User: The target is an ArsR/SmtB family transcription factor from Mycobacteriaceae: MESFEERFARIEQRLAVIEERVVVERVADGSAREEERTRPGALAALEDLKSRLDPPGGVTYAGWIERGGQPLQWQFGHTLTDLEENDWTSLAERFDALGNPVRLKLLQLVWAGHETVADLTGQEGIGTTGQVYHHLNALVAVGWLIQSTRGRYTVPADRVVPLLVILSAARGIA

The starting design is a 78-residue minibinder: GRRPIGFASAQLPGDEAPLDLDFLAASAGEPSLSPEDRARLEAQLRSASPEGRAAVERFAREFLSPELAEEVIRLARQ

Predicted complex (target, then binder):
């Protein structure tokens, strides 16, 4: 069985090969004039984070989304001290709202453009109109959705990147 | 005052320019804005979309001291 150290070494070697091939391909394709601008270092996001925060450090997340032609860009960093000093149990309701298969499907459908209860109730596995209102109200109560006009729901622009980051982190690398 | 919470920046749909909220995150525990920071926030809010202004209001409620949040929200609604 492959040891932990052997697995890490193999991953590191694969990343080094990938980075080398990207540089060679750019030079070989005649893109040398843009080489420095188009290939940030492997840890560029961490280096930026370190330049912004003092020890003991923190975490950051960022998103860049251009659906529908308008850019949505969001970057947020938290100091470790701020995270440690806040009451984590105060987040329980926000996580609980996401911890339901039907509510996650509703969020996915709303994100895809299905903004009305009528649209949503026609989807497989969603349930009755009353159940849909119940779930939407739970998501609105904690801020994952807003009612932008009577009967229409959207993910608030300032919650889009946080929601996608949570989904990405929960899913992991695989 | 409260320690800085971190850093923040955004460009929301409809905004002319990015919102740079680092100075708010850096002084999240202060009771009021310095004159320089107030002017900086007002300039950014003048070019902000309604969605950008709403995002500033939500940021203030979530992360800033109550007194600072009231000042920021008032400016965002002007």
């Amino acid at each position: 069985m492959e040891s932990f150290e052997e697995r890490f070494a193999r991953i590191e070697q694969r990343l080094a090969v990938i980075e080398e091939r990207v540089v060679v391909e750019r030079v070989a394709d005649g893109s040398a004039r843009e080489e420095e601008r188009t290939r940030p270092g492997a840890l560029a996001a961490l280096e930026d984070l370190k330049s912004r925060l003092d020890p003991p450090g923190g975490v950051t997340y960022a998103g860049w989304i251009e659906r529908g032609g308008q850019p949505l860009q969001w970057q947020f960093g938290h100091t470790l001290t701020d995270l440690e000093e806040n009451d984590w149990t105060s987040l329980a309701e926000r996580f609980d709202a996401l911890g339901n298969p039907v509510r996650l499907k509703l969020l996915q459908l709303v994100w895809a453009g299905h903004e009305t209860v009528a649209d949503l109730t026609g989807q497989e596995g969603i349930g009755t109109t009353g159940q849909v209102y119940h779930h939407l109200n739970a998501l609105v109560a904690v801020g994952w959705l807003i009612q932008s006009t009577r009967g229409r729901y959207t993910v608030p622009a300032d919650r889009v990147v946080p929601l996608l980051v949570i989904l990405s982190a929960a899913r992991g690398i695989a | 005052g409260r320690r800085p919470i971190g850093f923040a920046s955004a460009q929301l749909p409809g905004d002319e320019a990015p919102l740079d909220l680092d100075f708010l995150a850096a002084s999240a525990g202060e009771p009021s804005l310095s004159p320089e920071d107030r002017a900086r926030l007002e300039a950014q809010l003048r070019s902000a979309s309604p969605e950008g202004r709403a995002a500033v209001e939500r940021f203030a409620r979530e992360f800033l001291s109550p007194e600072l949040a009231e000042e920021v929200i008032r400016l965002a609604r002007q």

Where do they meet?

Model: The binder's strand pairs, backbone to backbone, with a target strand running through Q73, Q75 and G77. The binder's third helix lies against target F76, H78, A157 and D158, while its first helix reaches target R52. All structures and binding outcomes here are computed, not measured.

User: Binder F7, on the strand, rests against target L49, R52, L53, Q75 and G77. Could F7N cost the binder some of its predicted grip?

Model: Yes, the predicted grip loosens greatly, and the starting design remains the running best. The variant cannot be placed reliably on the target. A small polar asparagine probably cannot fill the largely hydrophobic pocket that holds the ring.

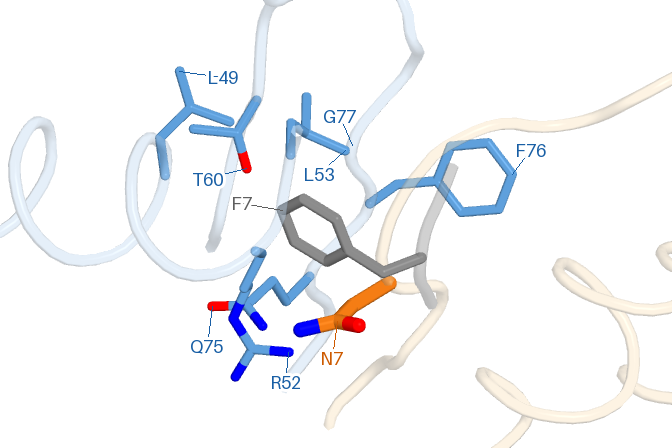
F7N is overlaid on the earlier pose near target L49, R52 and L53, with the old side chain gray, the new one orange and target residues blue. Each close-up shows one of several predicted models, with close polar atoms joined by dashes; the discussion ignores those that don't recur across predictions.

User: Binder A10, also on the strand, touches target W74. How should A10L rank against the running best?

Model: About level in predicted binding, so it is not kept. Leucine also meets W74, apparently gaining little from its extra bulk.

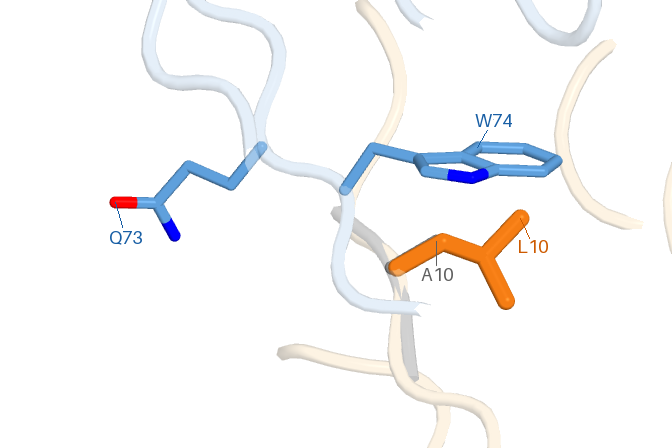
A10L is shown beside target Q73 and W74.

User: Binder loop residue R3 lies against target T81. Describe the change in predicted affinity from R3K.

Model: Predicted affinity holds roughly steady, and R3 stays. Lysine only grazes target E85. It retains the positive charge, which may be all this position needs.

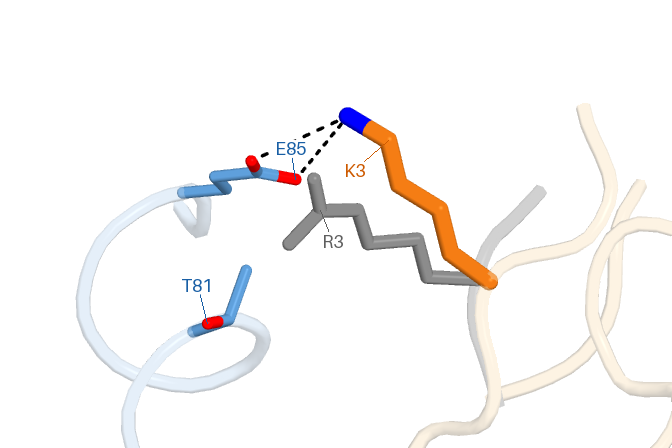
R3K is shown with target T81 and E85.

User: Binder loop residue P13 touches target L72, and R58 in the third helix forms a salt bridge with target D158. Could P13L with R58K weaken the modelled grip?

Model: Yes, the modelled grip loosens sharply, and both edits are dropped. No dependable pose emerges. Losing proline may slacken the loop, and lysine may pair less well with D158, but the two effects cannot be separated.

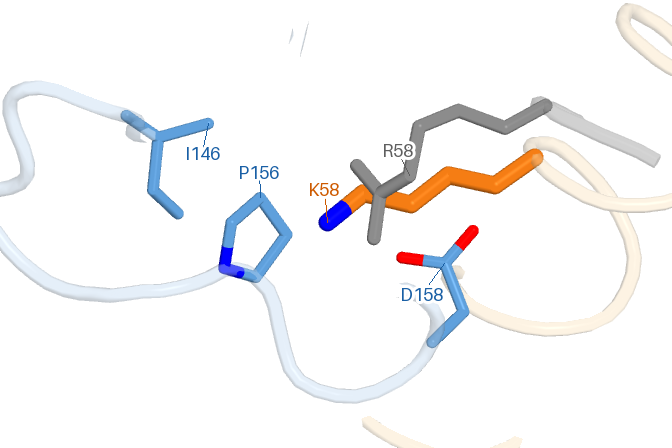
R58K is shown near target I146, P156 and D158.

User: Back at binder A10, against target W74, where does A10F rank?

Model: Above the running best in predicted binding, so A10F is carried forward. F10 lies against W74, and binder L12 gains contact with target L72. Since leucine makes little difference here, a flat aromatic face probably suits the tryptophan better than aliphatic bulk does.

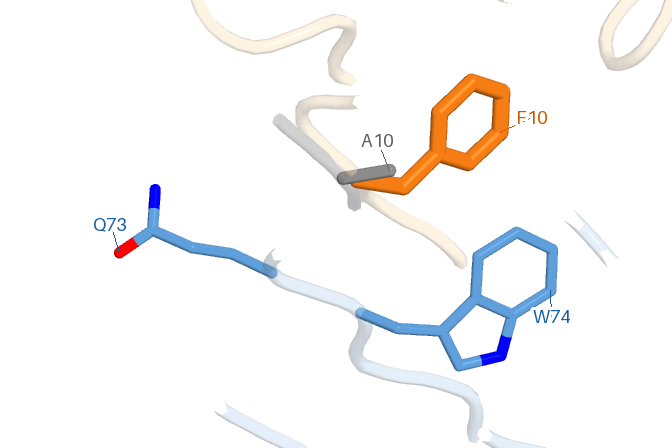
A10F is shown beside target Q73 and W74.

User: Binder loop residue L12 nestles among target L72, W74, A157 and D158, while E62 in the third helix pairs with target R94. What do L12N and E62Q together do to predicted affinity?

Model: It falls steeply, and neither is kept. The variant has no convincing placement. Putting a polar group in a mostly greasy niche and removing a salt bridge could both hurt, though their shares are unknown.

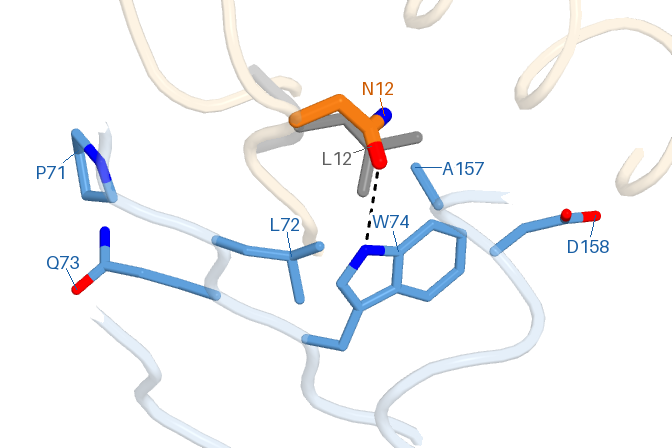
L12N is shown among target L72, W74, A157 and D158.

User: Binder loop residue I5 touches target D82 and makes a backbone hydrogen bond with target T79. Could I5H cost some predicted grip?

Model: Yes, the predicted grip loosens, so I5 stays. Histidine keeps both interactions, but binder R3 loses its contact with target T81 and a salt bridge to E85, and binder R58 comes against the like-charged target R159. The cost may therefore be indirect.

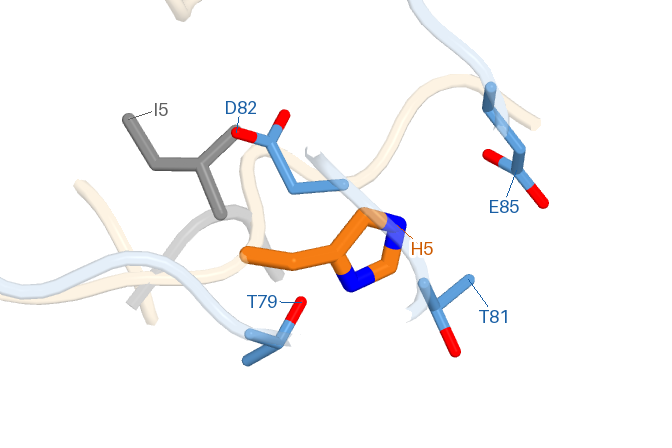
I5H is shown with target T79, T81, D82 and E85.

User: Binder F7 sits among target L49, R52, L53 and Q75 through G77. How should F7Y rank against the running best?

Model: Roughly level in the predictions, so F7 remains. Tyrosine keeps those contacts and adds a hydrogen bond to target T60, while binder R3 leaves target T81. Set beside F7N, this suggests that the ring is what matters, with no net gain from the hydroxyl.

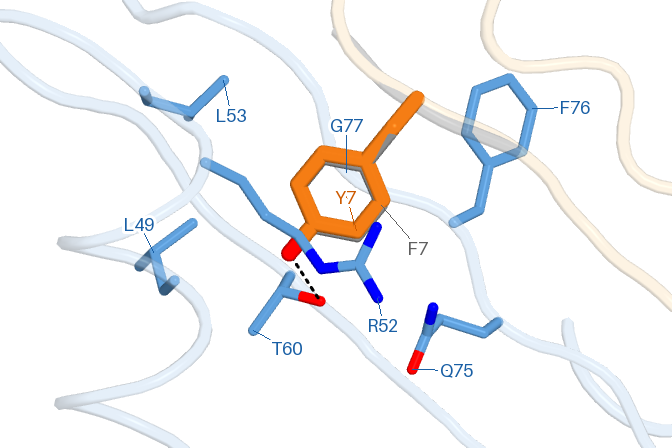
F7Y is shown among target L49, R52, L53 and T60.

User: Binder D22, in the first helix, forms a salt bridge with target R52, and F59, in the third, touches target F76. Describe the predicted effect of D22K with F59I.

Model: Predicted affinity falls, and the pair is discarded. K22 has no lasting partner, and I59 meets target W74 and D158 instead of F76. The pose shifts, separating binder R3 from target T81 and E85 and breaking binder I5's backbone bond to target T79. Charge reversal near R52 and loss of the ring are both plausible causes.

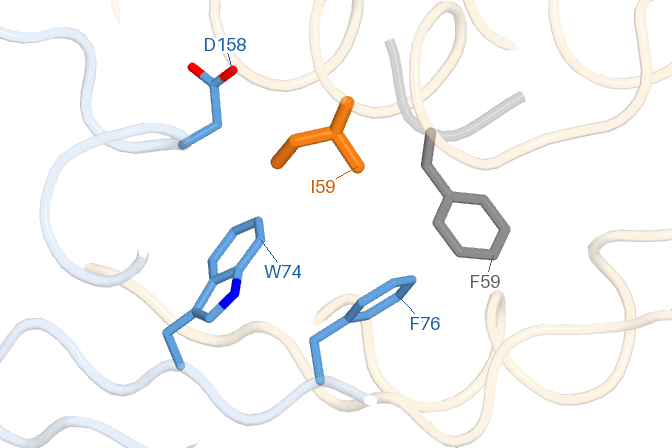
F59I is shown with target W74, F76 and D158.

User: Binder E51, in the third helix, touches target A157. Could E51N loosen the predicted grip?

Model: No, the predicted grip tightens, and E51N joins A10F in the running best. N51 still touches A157, while binder R58 settles against target D158 and R159, despite sharing the latter's charge. Removing a negative charge near D158 may ease repulsion.

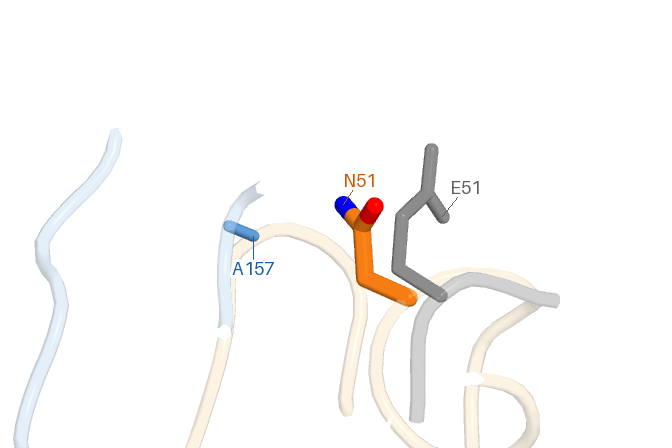
E51N is shown beside target A157.

User: Binder strand residue Q11 hydrogen-bonds with target Q73 through both backbone and side chain, while A25 in the first helix has no stable contact. How should Q11L with A25M rank?

Model: Above the running best in predicted binding, so both are kept. L11 retains the backbone bond and leans on Q73, and M25 brushes target F76, G77 and H78. Binder F7 gains target T60, and binder R58 moves off target R159. Added nonpolar contact may explain the gain, but neither edit can be credited alone.

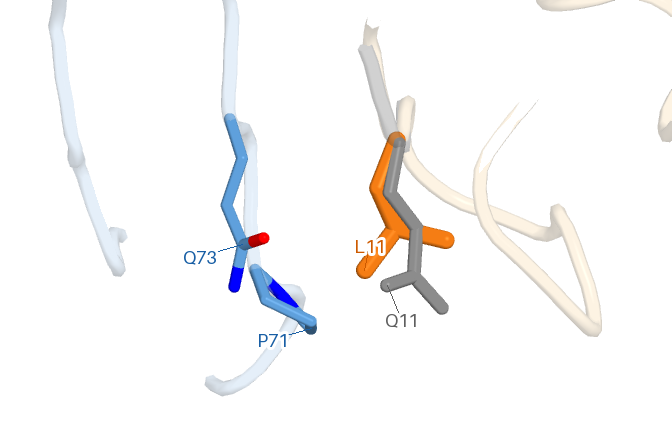
Q11L is shown with target P71 and Q73.

User: Binder P13 now touches target Q70 and L72. How does predicted affinity change with P13F?

Model: It falls, so proline stays. Phenylalanine keeps those neighbours and adds target R67 and P71, and binder F10 gains target F76. These contacts do not explain the loss. Both variants replacing P13 fare worse, so proline's restraint on the loop may matter.

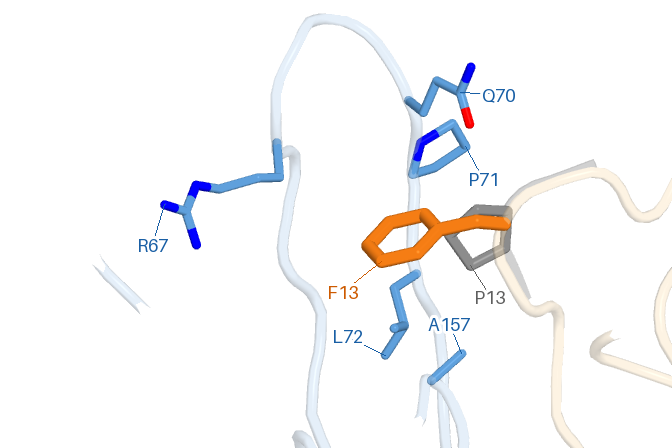
P13F is shown among target R67, Q70, P71 and L72.

User: Binder G52, in the third helix, makes no lasting target contact. Could G52S cost any modelled grip?

Model: No, the modelled grip stays much as before, and the edit is not kept. Serine also stays clear of the target, which probably explains the tolerance.

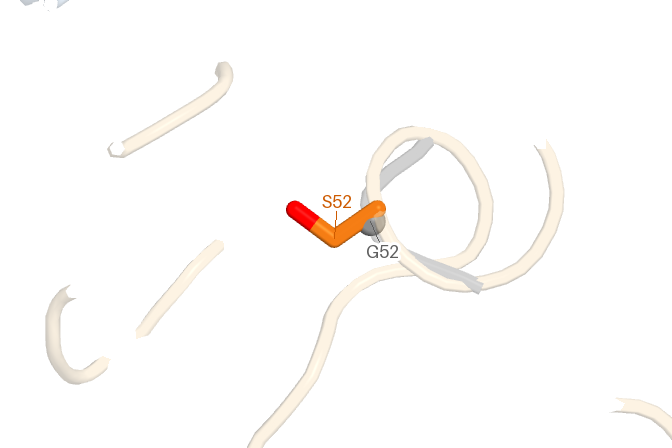
G52S is shown with no target residue close enough to draw.

User: Binder S47, in the second helix, likewise lacks a steady partner. Where does S47T combined with G52S rank?

Model: About level with the running best in predicted binding, so neither is adopted. Both positions seem too far from the target to contribute.

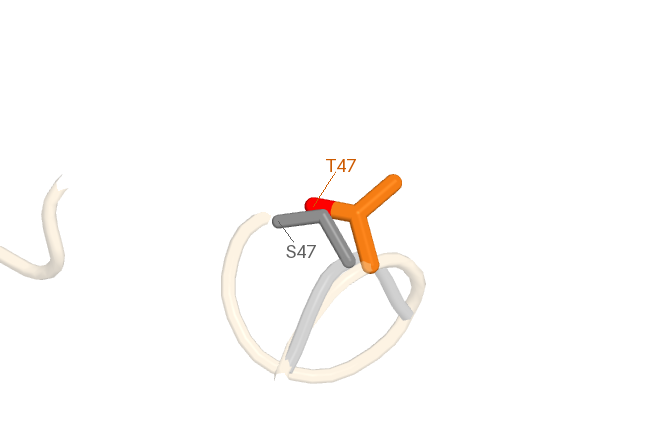
S47T is shown without any target residue in range.

User: Binder loop residue D20 has no regular target contact either. Describe the predicted effect of D20N with S47T.

Model: Predicted affinity holds about steady, and the running best stands. Neither new residue engages the target, so the charge at D20 appears dispensable.

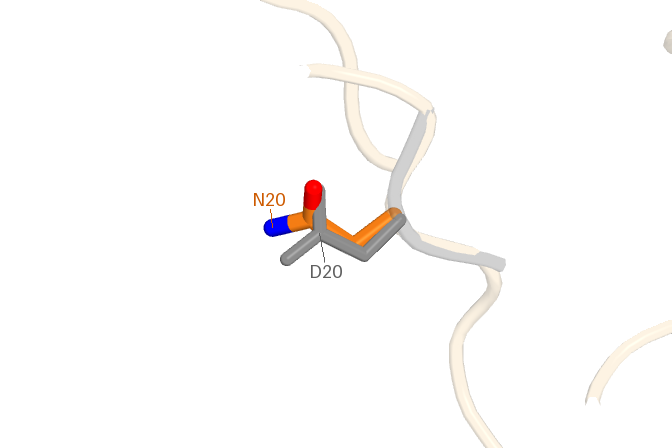
D20N is shown with no target residue nearby.

User: Binder E62 forms a salt bridge with target R94. Could E62D weaken the predicted grip?

Model: No, the predicted grip is essentially unchanged, and E62 stays. The shorter aspartate still reaches R94, suggesting that either acid serves. Elsewhere, binder F7 loses target T60, and binder R58 nears target R159.

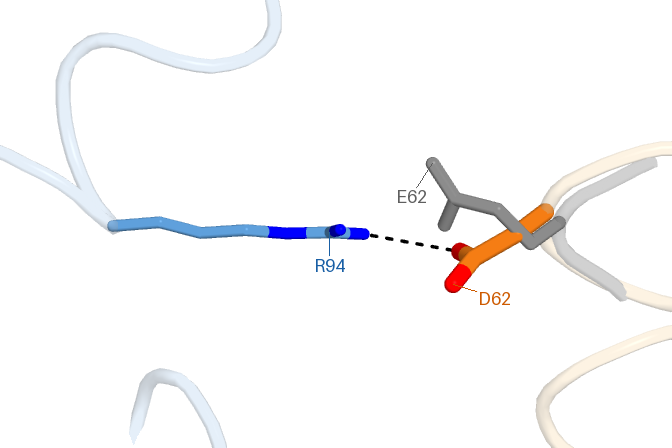
E62D is shown beside target R94.

User: Binder strand residue S9 makes a backbone hydrogen bond with target Q75. How should S9R rank?

Model: About level with the running best in predicted binding, so S9 remains. Arginine keeps the same bond, probably because this position works through its backbone.

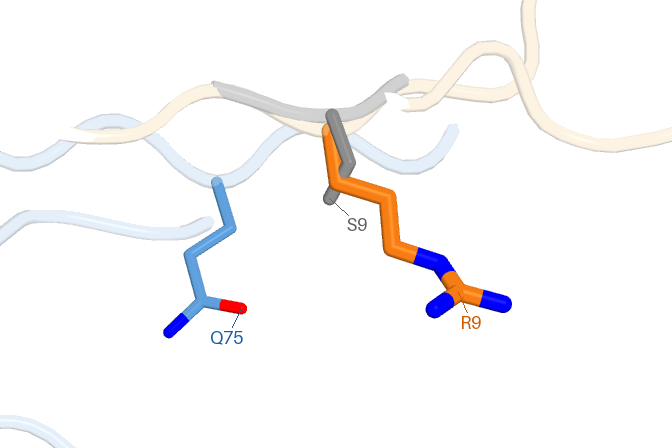
S9R is shown beside target Q75.

User: Which design is best overall?

Model: The one carrying A10F, Q11L, A25M and E51N, which is predicted to bind far better than the start, with a confidently modelled interface: GRRPIGFASFLLPGDEAPLDLDFLMASAGEPSLSPEDRARLEAQLRSASPNGRAAVERFAREFLSPELAEEVIRLARQ

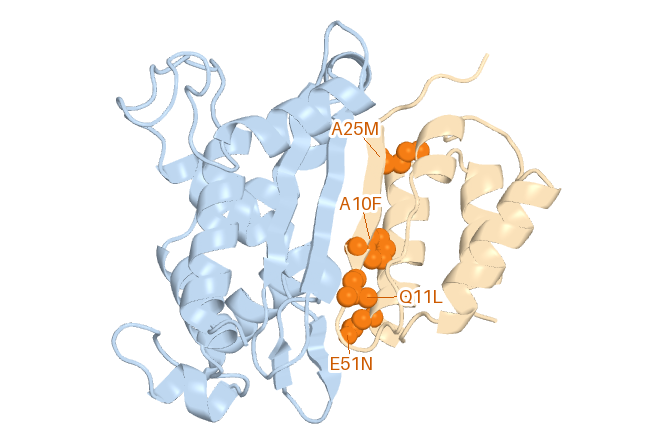
The final complex is shown with the target pale blue, the binder pale orange and side chains that differ from the start as orange spheres.

User: What does this target want from a binder?

Model: The predictions favor backbone pairing from binder positions 5, 7, 9 and 11 to target T79, G77, Q75 and Q73. Along that stretch, they favor isoleucine over histidine at 5, phenylalanine or tyrosine at 7 for the pocket by target L49 and L53, and phenylalanine at 10 against target W74. Binder L11 and M25 are favored as a pair, along with proline at 13 and neutral asparagine at 51.

They also support keeping binder L12, F59 and the salt bridges from binder D22, R58 and an acid at 62 to target R52, D158 and R94, though the evidence for needing these comes from paired edits. Avoid a small polar residue at binder position 7 or a bulky replacement for P13, and expect little from mild edits away from the interface.